A binder for this site on the DUF2218 domain-containing protein from Chloroflexota faces a mixed chemical problem. The mostly helical surface sets lysine, arginine and acidic side chains beside phenylalanine, leucine and valine. Covering the nonpolar groups is generally favorable, but taking water away from nearby charges is costly unless they find new partners.

Target sequence: METNVLTAEATVATANASKIMKWLCGHFKMKVPAEYNDVSGHVNFPFGVCTMTATDTALLIRVQAPDAESFERVKLVVSDHLERFGRKEALTVVWQN

Starting nanobody (VHH) sequence: EVQLLESGGGLVQPGGSLRLSCAASGRTFSYLAIGWFRQAPGKGREFVATISSNGGSTYYGDSVKGRFTISRDNSKNTAYLQMNSLRAEDTAVYYCAADLVEAISLRNPNYVDYWGQGTQVTVSS

Structure prediction before any mutation:
Amino acid sequence: METNVLTAEATVATANASKIMKWLCGHFKMKVPAEYNDVSGHVNFPFGVCTMTATDTALLIRVQAPDAESFERVKLVVSDHLERFGRKEALTVVWQN
Amino acid sequence: EVQLLESGGGLVQPGGSLRLSCAASGRTFSYLAIGWFRQAPGKGREFVATISSNGGSTYYGDSVKGRFTISRDNSKNTAYLQMNSLRAEDTAVYYCAADLVEAISLRNPNYVDYWGQGTQVTVSS
């Protein structure tokens, strides 16, 4: 199990990547360990890890988890919150393995 | 996106009972911690009860402990608040609340990810 983490990535096109990332990480930091600045974010959920990189044109997201149930949960939590925080721009998350 | 819909509110006499329901739509109910908060006129939202996503942990506000019971049925995507021995001071709008992260027990309104629209409970002779 130690070497077989499940991972997925998404690229969300937005000119507001840093702002959205900081809203997300700030929200999550109320509940779980998180670190972030203007360009990167790292969130440690009980069920997985999410890392983010904000560029001028996109928010790059990677999630990882140790098993299938945790993997579906971390993807759901991240995509649900991102889509709510990005609703003004109609942002959606599409995960790529 | 999760949507929460409360039902079961109404007018009841002191000492009476009501059962509130919170039906969830959207992705998965089984990942949600569910809570009930209430708001009386002129007051903030007060914690009433919370239940963990798997039903294994429940917590109650001091003013309702022993009288109210929170429960859930994951096969019906619904949580319930059974309210017994109702008093005039229980009069409020009752809000269903949900937390998708569930890292900390859902007792603080700042941890709520989703709010329902509320259902009125009035306890009056």
């Amino acid at each position: 199990m130690e070497t077989n983490v499940l991972t997925a990535e998404a690229t969300v096109a937005t000119a507001n990547a840093s702002k959205i990332m900081k809203w997300l990480c700030g929200h999550f930091k109320m509940k779980v360990p998180a670190e972030y600045n203007d360009v990167s974010g790292h969130v440690n959920f009980p069920f997985g890890v999410c890392t983010m990189t904000a560029t001028d044109t996109a928010l790059l997201i990677r999630v990882q988890a140790p098993d299938a149930e945790s993997f579906e949960r971390v993807k759901l939590v991240v995509s649900d919150h991102l889509e709510r925080f990005g609703r003004k721009e109609a942002l959606t998350v599409v995960w790529q393995n | 996106e999760v949507q929460l819909l409360e039902s079961g509110g109404g007018l009841v006499q002191p000492g009476g009972s009501l059962r509130l329901s919170c039906a969830a739509s959207g992705r998965t109910f089984s990942y949600l911690a569910i809570g009930w908060f209430r708001q009386a006129p002129g007051k903030g939202r007060e914690f009433v009860a919370t239940i963990s996503s798997n039903g294994g942990s429940t917590y109650y506000g001091d003013s309702v402990k022993g009288r109210f019971t929170i429960s859930r049925d994951n096969s019906k995507n619904t949580a319930y608040l059974q309210m017994n021995s109702l008093r005039a001071e229980d009069t409020a709008v009752y809000y269903c609340a949900a937390d998708l992260v569930e890292a900390i027990s859902l007792r603080n309104p700042n941890y709520v990810d989703y709010w329902g629209q509320g259902t009125q409970v009035t306890v009056s002779s």

All structures and changes in binding described here are computed, and none is measured. Numbering runs sequentially along each chain, without an antibody scheme.

The starting nanobody engages the target mainly through CDR3, its third binding loop, with help from CDR1 and the framework residue Glu1. Each design makes changes to the reference, the best nanobody so far, which is initially the starting sequence.

What follows from p.Thr28Val in CDR1 and p.Tyr111Phe in CDR3?

Result: Predicted binding is about the same, and the reference stays. Binder Val28 rests against target Leu76, which threonine only grazes. Binder Phe111 keeps the backbone hydrogen bond to target Lys31 but loses tyrosine's packing there, so the hydroxyl seems dispensable unless small effects cancel.

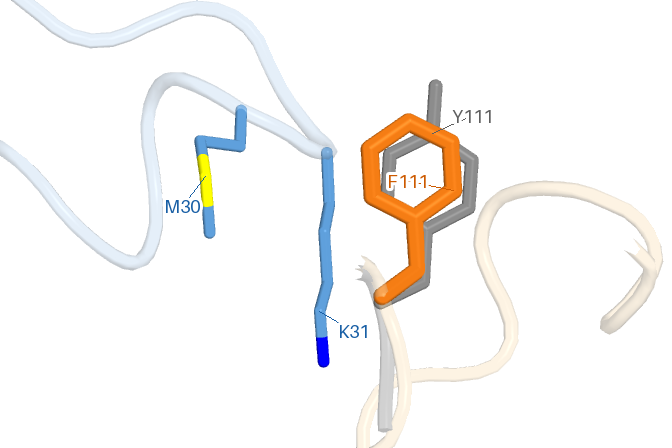
The p.Tyr111Phe change beside target Met30 and Lys31, with the old side chain gray, the new one orange and target residues blue. Each close-up shows one of several predicted models, with close polar atoms joined by dashes; the discussion ignores those that don't recur across predictions.

How does the nanobody fare with p.Tyr31Asn in CDR1 and p.Asp113Glu in CDR3?

Result: It is predicted to bind far worse, and neither change is kept. In the reference, binder Tyr31 lies against target Arg73 and Leu76, while binder Asp113 hydrogen-bonds to target His27 and His81 and forms salt bridges with Lys31 and Arg84. The variant cannot be placed reliably, so its contacts are unknown. Losing the ring could matter, as could lengthening a closely surrounded acid.

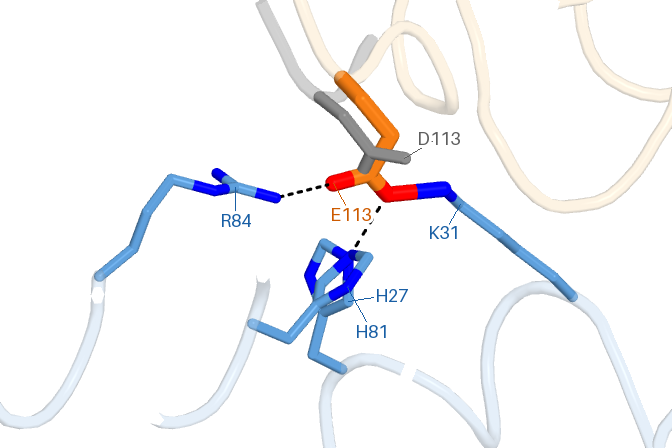
The p.Asp113Glu change among target His27, Lys31, His81 and Arg84.

What about p.Thr28Ile with the CDR3 change p.Tyr114His?

Result: The design is predicted to bind about as well as the reference, which stands. Binder Ile28 gains packing against target Leu76. Binder His114 preserves tyrosine's hydrogen bonds to target Asp80 and Arg84, though it packs only against Arg84. A smaller polar ring appears able to do much of the same work.

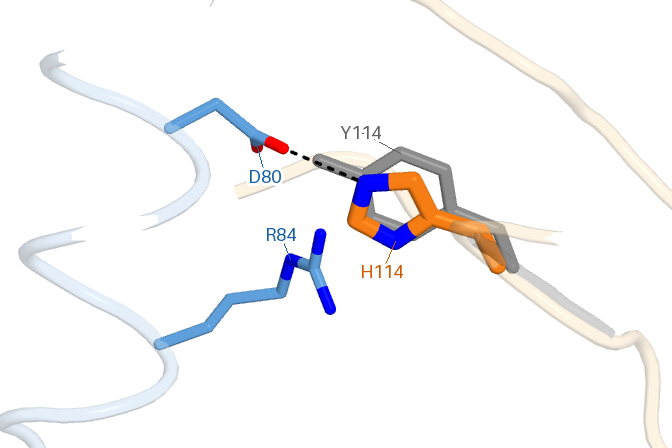
The p.Tyr114His change beside target Asp80 and Arg84.

What happens when p.Tyr31His joins p.Asp99His, p.Leu100Asn and p.Ile104Arg in CDR3?

Result: Much worse binding is predicted, and the set is dropped. In the reference, binder Asp99 pairs with the charge of target Lys31, and binder Ile104 leans on that same lysine. Removing the acid while adding an arginine plausibly makes this neighborhood hostile to a positive charge. With four changes and no dependable bound model, the cause stays open.

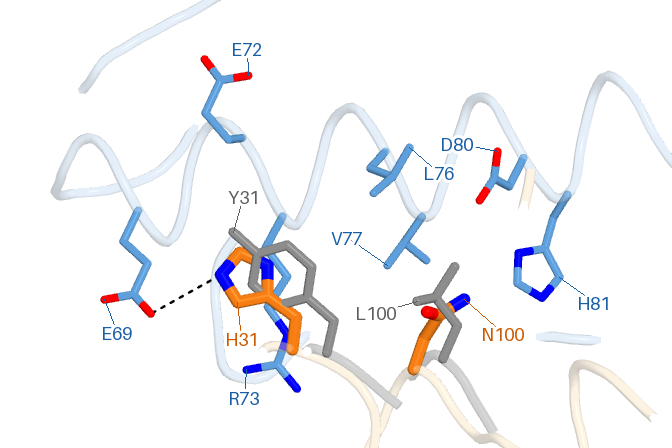
The p.Leu100Asn and p.Tyr31His changes with target Glu69, Glu72, Arg73, Leu76, Val77, Asp80 and His81.

How does CDR3 respond to p.Asp99Tyr, p.Leu100Val, p.Ile104Leu and p.Asp113Gln?

Result: This design is predicted to bind far worse and is set aside. No trustworthy complex emerges. Two changes merely exchange aliphatic side chains, but the others remove both binder acids that pair with target Lys31, which seems the likelier problem.

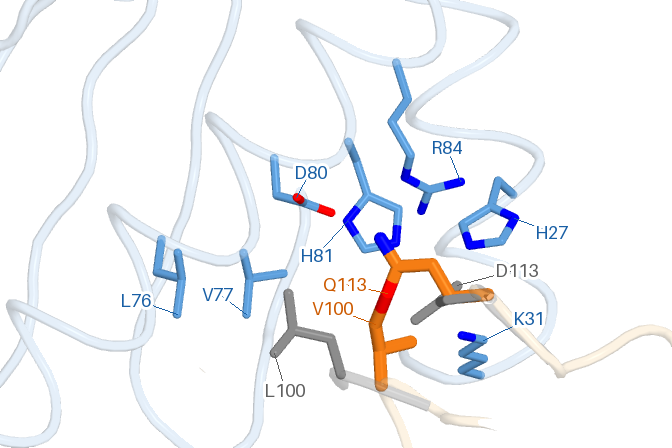
The p.Leu100Val and p.Asp113Gln changes laid onto the reference pose, near target His27, Lys31, Leu76, Val77, Asp80, His81 and Arg84.

What is the effect of p.Tyr31Asp with p.Tyr114Leu?

Result: Predicted binding is much worse, so both tyrosines stay. In the reference, their rings cover target Arg73, Leu76, Asp80 and Arg84. Aspartate offers little packing surface, and a leucine side chain cannot hydrogen-bond. Either could contribute, although the variant's placement is too uncertain to tell.

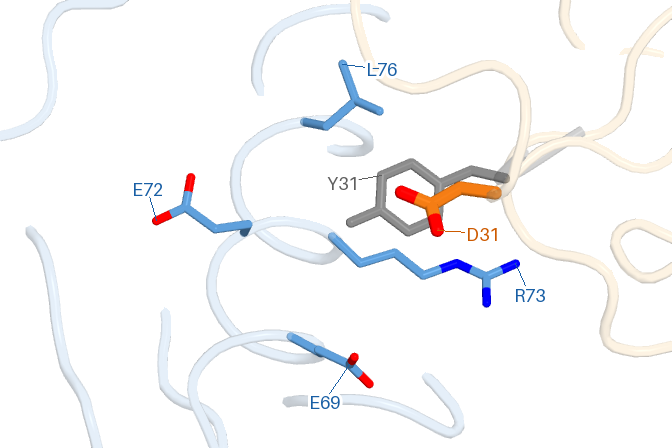
The p.Tyr31Asp change near target Glu69, Glu72, Arg73 and Leu76.

Where do p.Asp99Phe, p.Asn110Asp, p.Tyr111Gly and p.Asp113Ile, all in CDR3, lead?

Result: The nanobody is predicted to bind far worse, and the reference holds. No bound arrangement is convincing. Nonpolar groups replace the binder acids that meet target Lys31 and Arg84, and glycine may loosen the loop. The new acid evidently does not compensate, at a position that only brushes target Met30 in the reference.

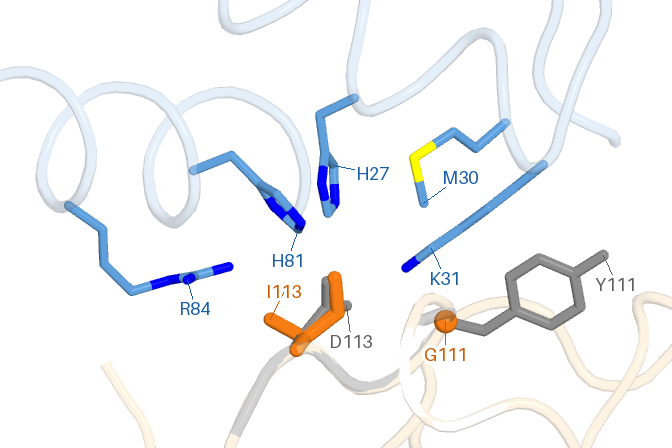
The p.Asp113Ile and p.Tyr111Gly changes laid onto the reference pose, with target His27, Met30, Lys31, His81 and Arg84.

What comes of p.Val101Trp and p.Asp113Ser in CDR3?

Result: The pair is predicted to bind far worse and is discarded. In the reference, binder Val101 nestles against target Phe28, Lys31 and Phe45. Tryptophan may be too large there, while serine cannot supply the salt bridges of binder Asp113. There is no reliable model to separate these explanations.

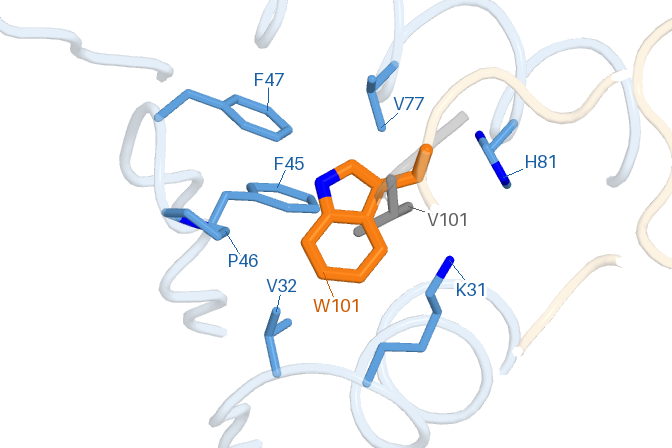
The p.Val101Trp change among target Lys31, Val32, Phe45, Pro46, Phe47, Val77 and His81.

How does p.Tyr31Val combine with the CDR3 changes p.Asp99Asn, p.Glu102Ser and p.Tyr114Ser?

Result: Far worse binding is expected, leaving the reference in place. The changes remove two aromatic rings, along with the charges that link binder Asp99 to target Lys31 and binder Glu102 to target Arg73. The accumulated losses may be why no credible complex is found.

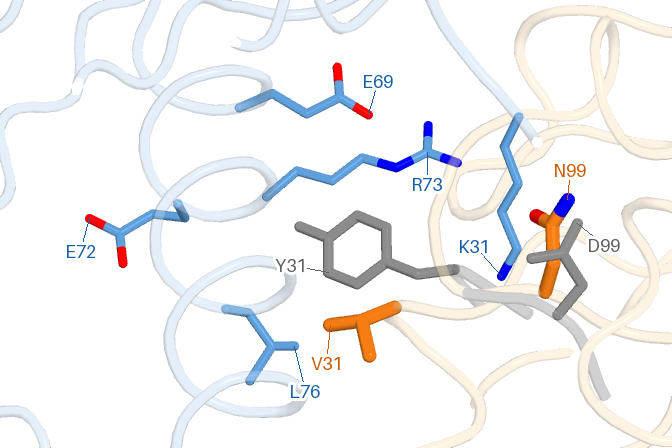
The p.Tyr31Val and p.Asp99Asn changes with target Lys31, Glu69, Glu72, Arg73 and Leu76.

What if p.Arg27Glu in CDR1 accompanies p.Asp113Ser?

Result: This design is also predicted to bind far worse and is not kept. Its position on the target is unresolved. Binder Arg27 lies against target Leu76 in the reference, and an acid there might be repelled by nearby target Asp80. Losing the charge of binder Asp113 is again a plausible cause.

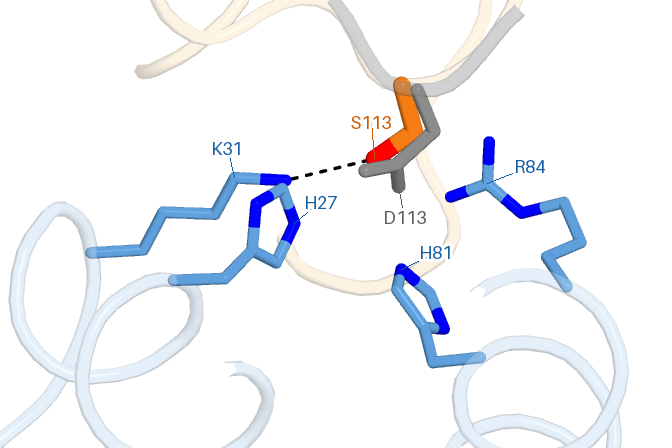
The p.Asp113Ser change among target His27, Lys31, His81 and Arg84.

What do p.Glu102Ala and p.Asn110Phe do in CDR3?

Result: The design is predicted to bind worse, so the reference remains. Binder Ala102 gives up the salt bridge to target Arg73, and its neighbor Ala103 loses packing against target Pro46. Binder Phe110, like asparagine, hardly reaches target Met30, which points to the lost charge pair as the more likely cost.

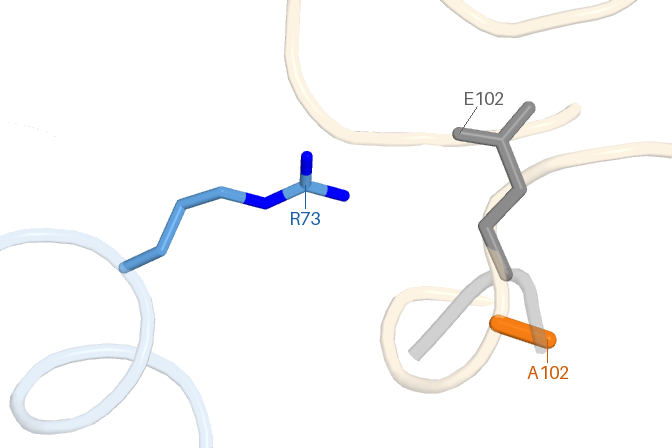
The p.Glu102Ala change beside target Arg73.

How do p.Thr28Ser, p.Leu100Ser, p.Asn110Gln and p.Tyr111Phe fare together?

Result: This design is predicted to bind better and becomes the reference, carrying all four changes forward. Binder Ser28 now packs against target Leu76, binder Gln110 still only skims target Met30, and binder Phe111 retains both contacts with target Lys31. Binder Ser100 keeps the backbone hydrogen bond to target Arg73 but loses leucine's packing against Leu76, Val77, Asp80 and His81. These contacts do not readily explain the gain, and no single change can take the credit.

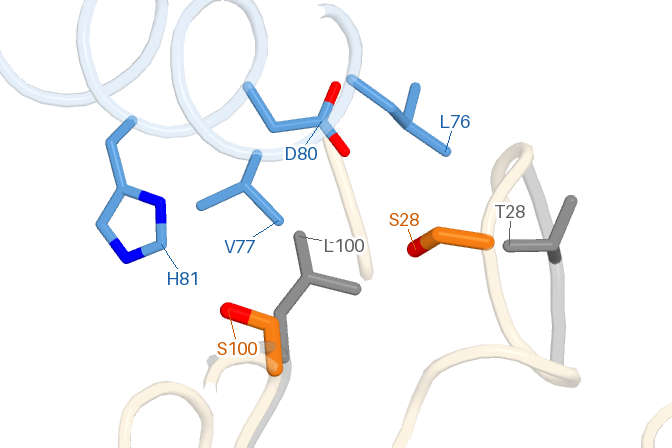
The p.Leu100Ser and p.Thr28Ser changes with target Leu76, Val77, Asp80 and His81.

What follows from p.Val101Ile and p.Tyr114Trp in this reference?

Result: The nanobody is predicted to bind far better, and both changes enter the reference. Binder Ile101 meets the same target residues as valine, Phe28, Lys31 and Phe45, and its extra carbon may fill the space more fully. Binder Trp114 lies against target Asp80 and His81, whereas tyrosine in the preceding reference rests on Arg84.

Elsewhere, binder Ser28 trades packing against target Leu76 for a hydrogen bond to Asp80, and binder Arg27 loses a salt bridge to that aspartate. Binder Phe111 gains contact with target Met30. A closer overall fit is a reasonable inference, but the two changes are not tested apart.

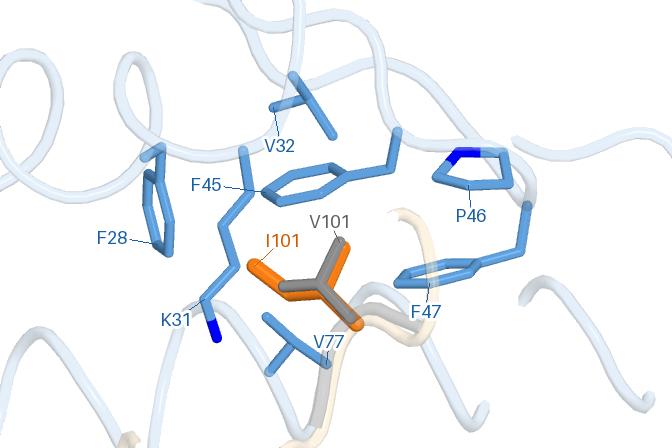
The p.Val101Ile change among target Phe28, Lys31, Val32, Phe45, Pro46, Phe47 and Val77.

What is the effect of p.Ser28Tyr and p.Gln110Tyr?

Result: Predicted binding is far worse, and neither is adopted. Binder Tyr28 packs against target Leu76 and Asp80 but lacks serine's hydrogen bond to Asp80. Binder position 110 stays marginal to target Met30, so the lost bond or the added bulk at position 28 is the stronger suspect.

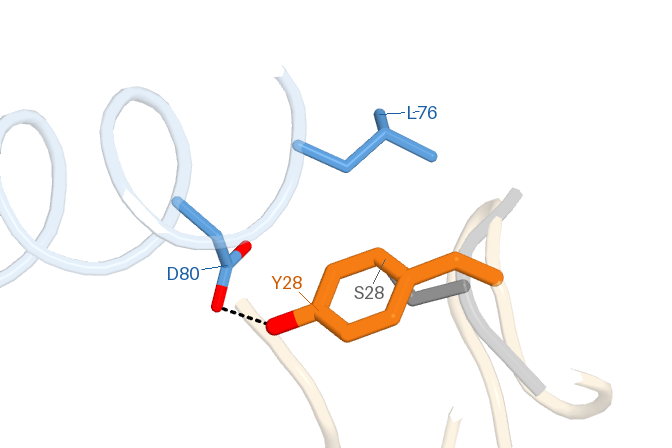
The p.Ser28Tyr change beside target Leu76 and Asp80.

What happens with p.Ser53Trp in CDR2 plus p.Glu102Arg, p.Ala103Leu and p.Trp114Tyr in CDR3?

Result: The design is predicted to bind far worse and is dropped. It has no dependable bound geometry. Arginine puts a like charge where binder Glu102 pairs with target Arg73, and the tryptophan covering target Asp80 and His81 is gone. Larger side chains at binder positions 53 and 103, both on the fringe of the interface, might also crowd it.

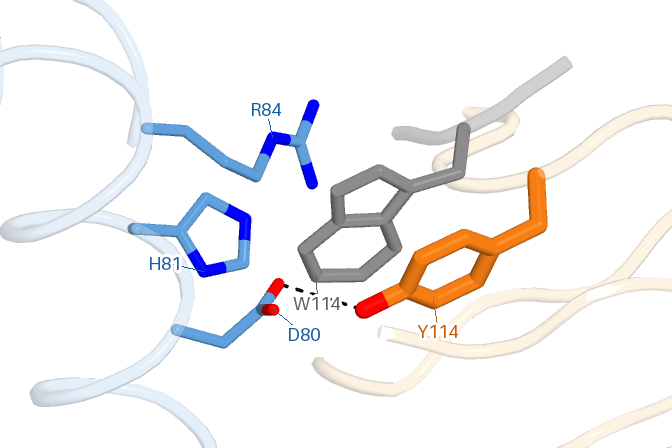
The p.Trp114Tyr change beside target Asp80, His81 and Arg84.

How does the nanobody respond to p.Asp99Tyr with p.Asp113Tyr?

Result: Much worse binding is predicted, and the aspartates stay. Both form salt bridges with target Lys31 in the reference, and the variant cannot be positioned with confidence. Since only these two residues change, at least one appears to need its charge, its small size or both.

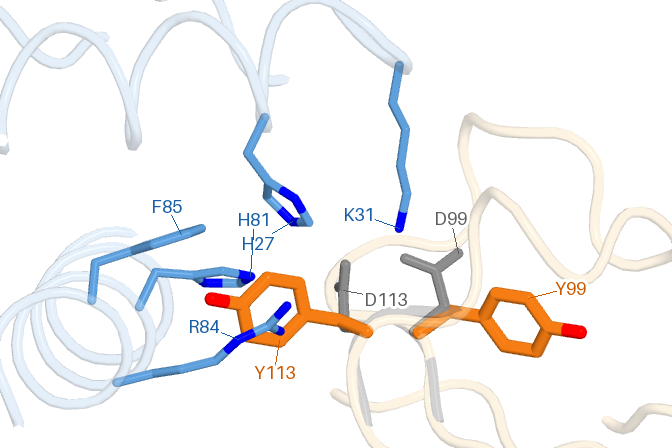
The p.Asp113Tyr and p.Asp99Tyr changes laid onto the reference pose, with target His27, Lys31, His81, Arg84 and Phe85.

What comes of p.Arg27Pro, p.Asp99Glu, p.Ser100Ala and p.Phe111Tyr?

Result: The combination is predicted to bind far worse, so the reference is unchanged. Binder Glu99 still pairs with target Lys31, and binder Ala100 keeps the backbone bond to target Arg73. However, binder Tyr111 loses packing against target Met30, binder Pro27 makes no lasting contact, and binder Ser28 loses its bond to target Asp80. Proline may reshape CDR1, though these modest losses only partly explain so large a drop.

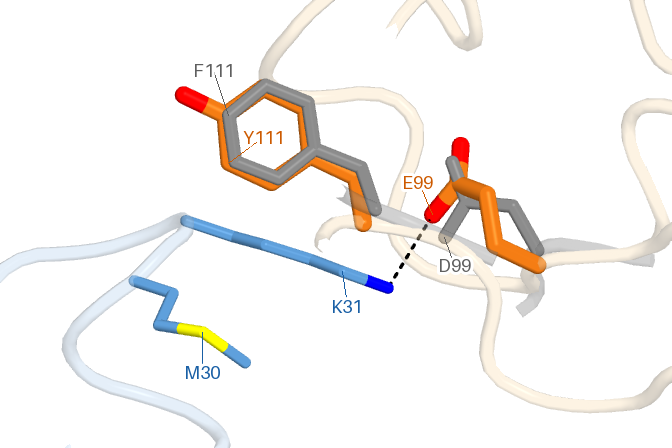
The p.Phe111Tyr and p.Asp99Glu changes beside target Met30 and Lys31.

Where do p.Ala103Ser and p.Ile104Tyr in CDR3 lead?

Result: Predicted binding is essentially unchanged, and the reference is retained. Binder Ser103 packs against target Lys31 and hydrogen-bonds to its backbone, where alanine makes only glancing contact. Binder Tyr104 largely gives up isoleucine's contact with that lysine, and binder Phe111 loses packing against target Met30. Gains and losses may cancel.

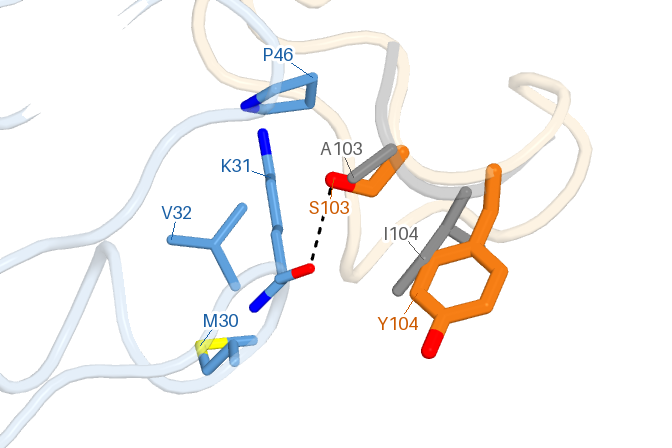
The p.Ala103Ser and p.Ile104Tyr changes with target Met30, Lys31, Val32 and Pro46.

The best design overall carries p.Thr28Ser, p.Leu100Ser, p.Val101Ile, p.Asn110Gln, p.Tyr111Phe and p.Tyr114Trp. It is predicted to bind far better than the starting nanobody, with moderate confidence in the modelled interface.

Final sequence: EVQLLESGGGLVQPGGSLRLSCAASGRSFSYLAIGWFRQAPGKGREFVATISSNGGSTYYGDSVKGRFTISRDNSKNTAYLQMNSLRAEDTAVYYCAADSIEAISLRNPQFVDWWGQGTQVTVSS

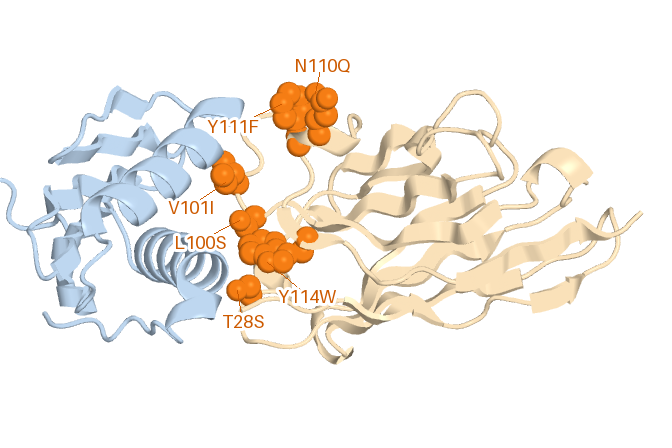
The whole final complex, with the target pale blue, the binder pale orange and side chains that differ from the start as orange spheres.

For this target, the predictions favor a binder that meets the positive charges with acids: Asp99 and Asp113 around target Lys31, and Glu102 at target Arg73. Binder Glu1 also pairs with target Arg87, but is never varied. For packing, they favor binder Ile101 against target Phe28 and Phe45 together with binder Trp114 over target Asp80 and His81. Two more aromatic rings complete the surface, binder Tyr31 along target Arg73 and Leu76, and binder Phe111 by target Met30 and Lys31. Small polar serines suit binder positions 28 and 100 in this combination, the first bonding to target Asp80 and the second keeping a backbone bond to target Arg73.

The predictions argue against replacing the three CDR3 acids, even by lengthening an aspartate to glutamate, and against shrinking binder Tyr31. They also disfavor designs with proline at binder position 27, tyrosine at 28 or tryptophan at 101. Every design combines changes, so these preferences are firmer for the combinations than for any one residue.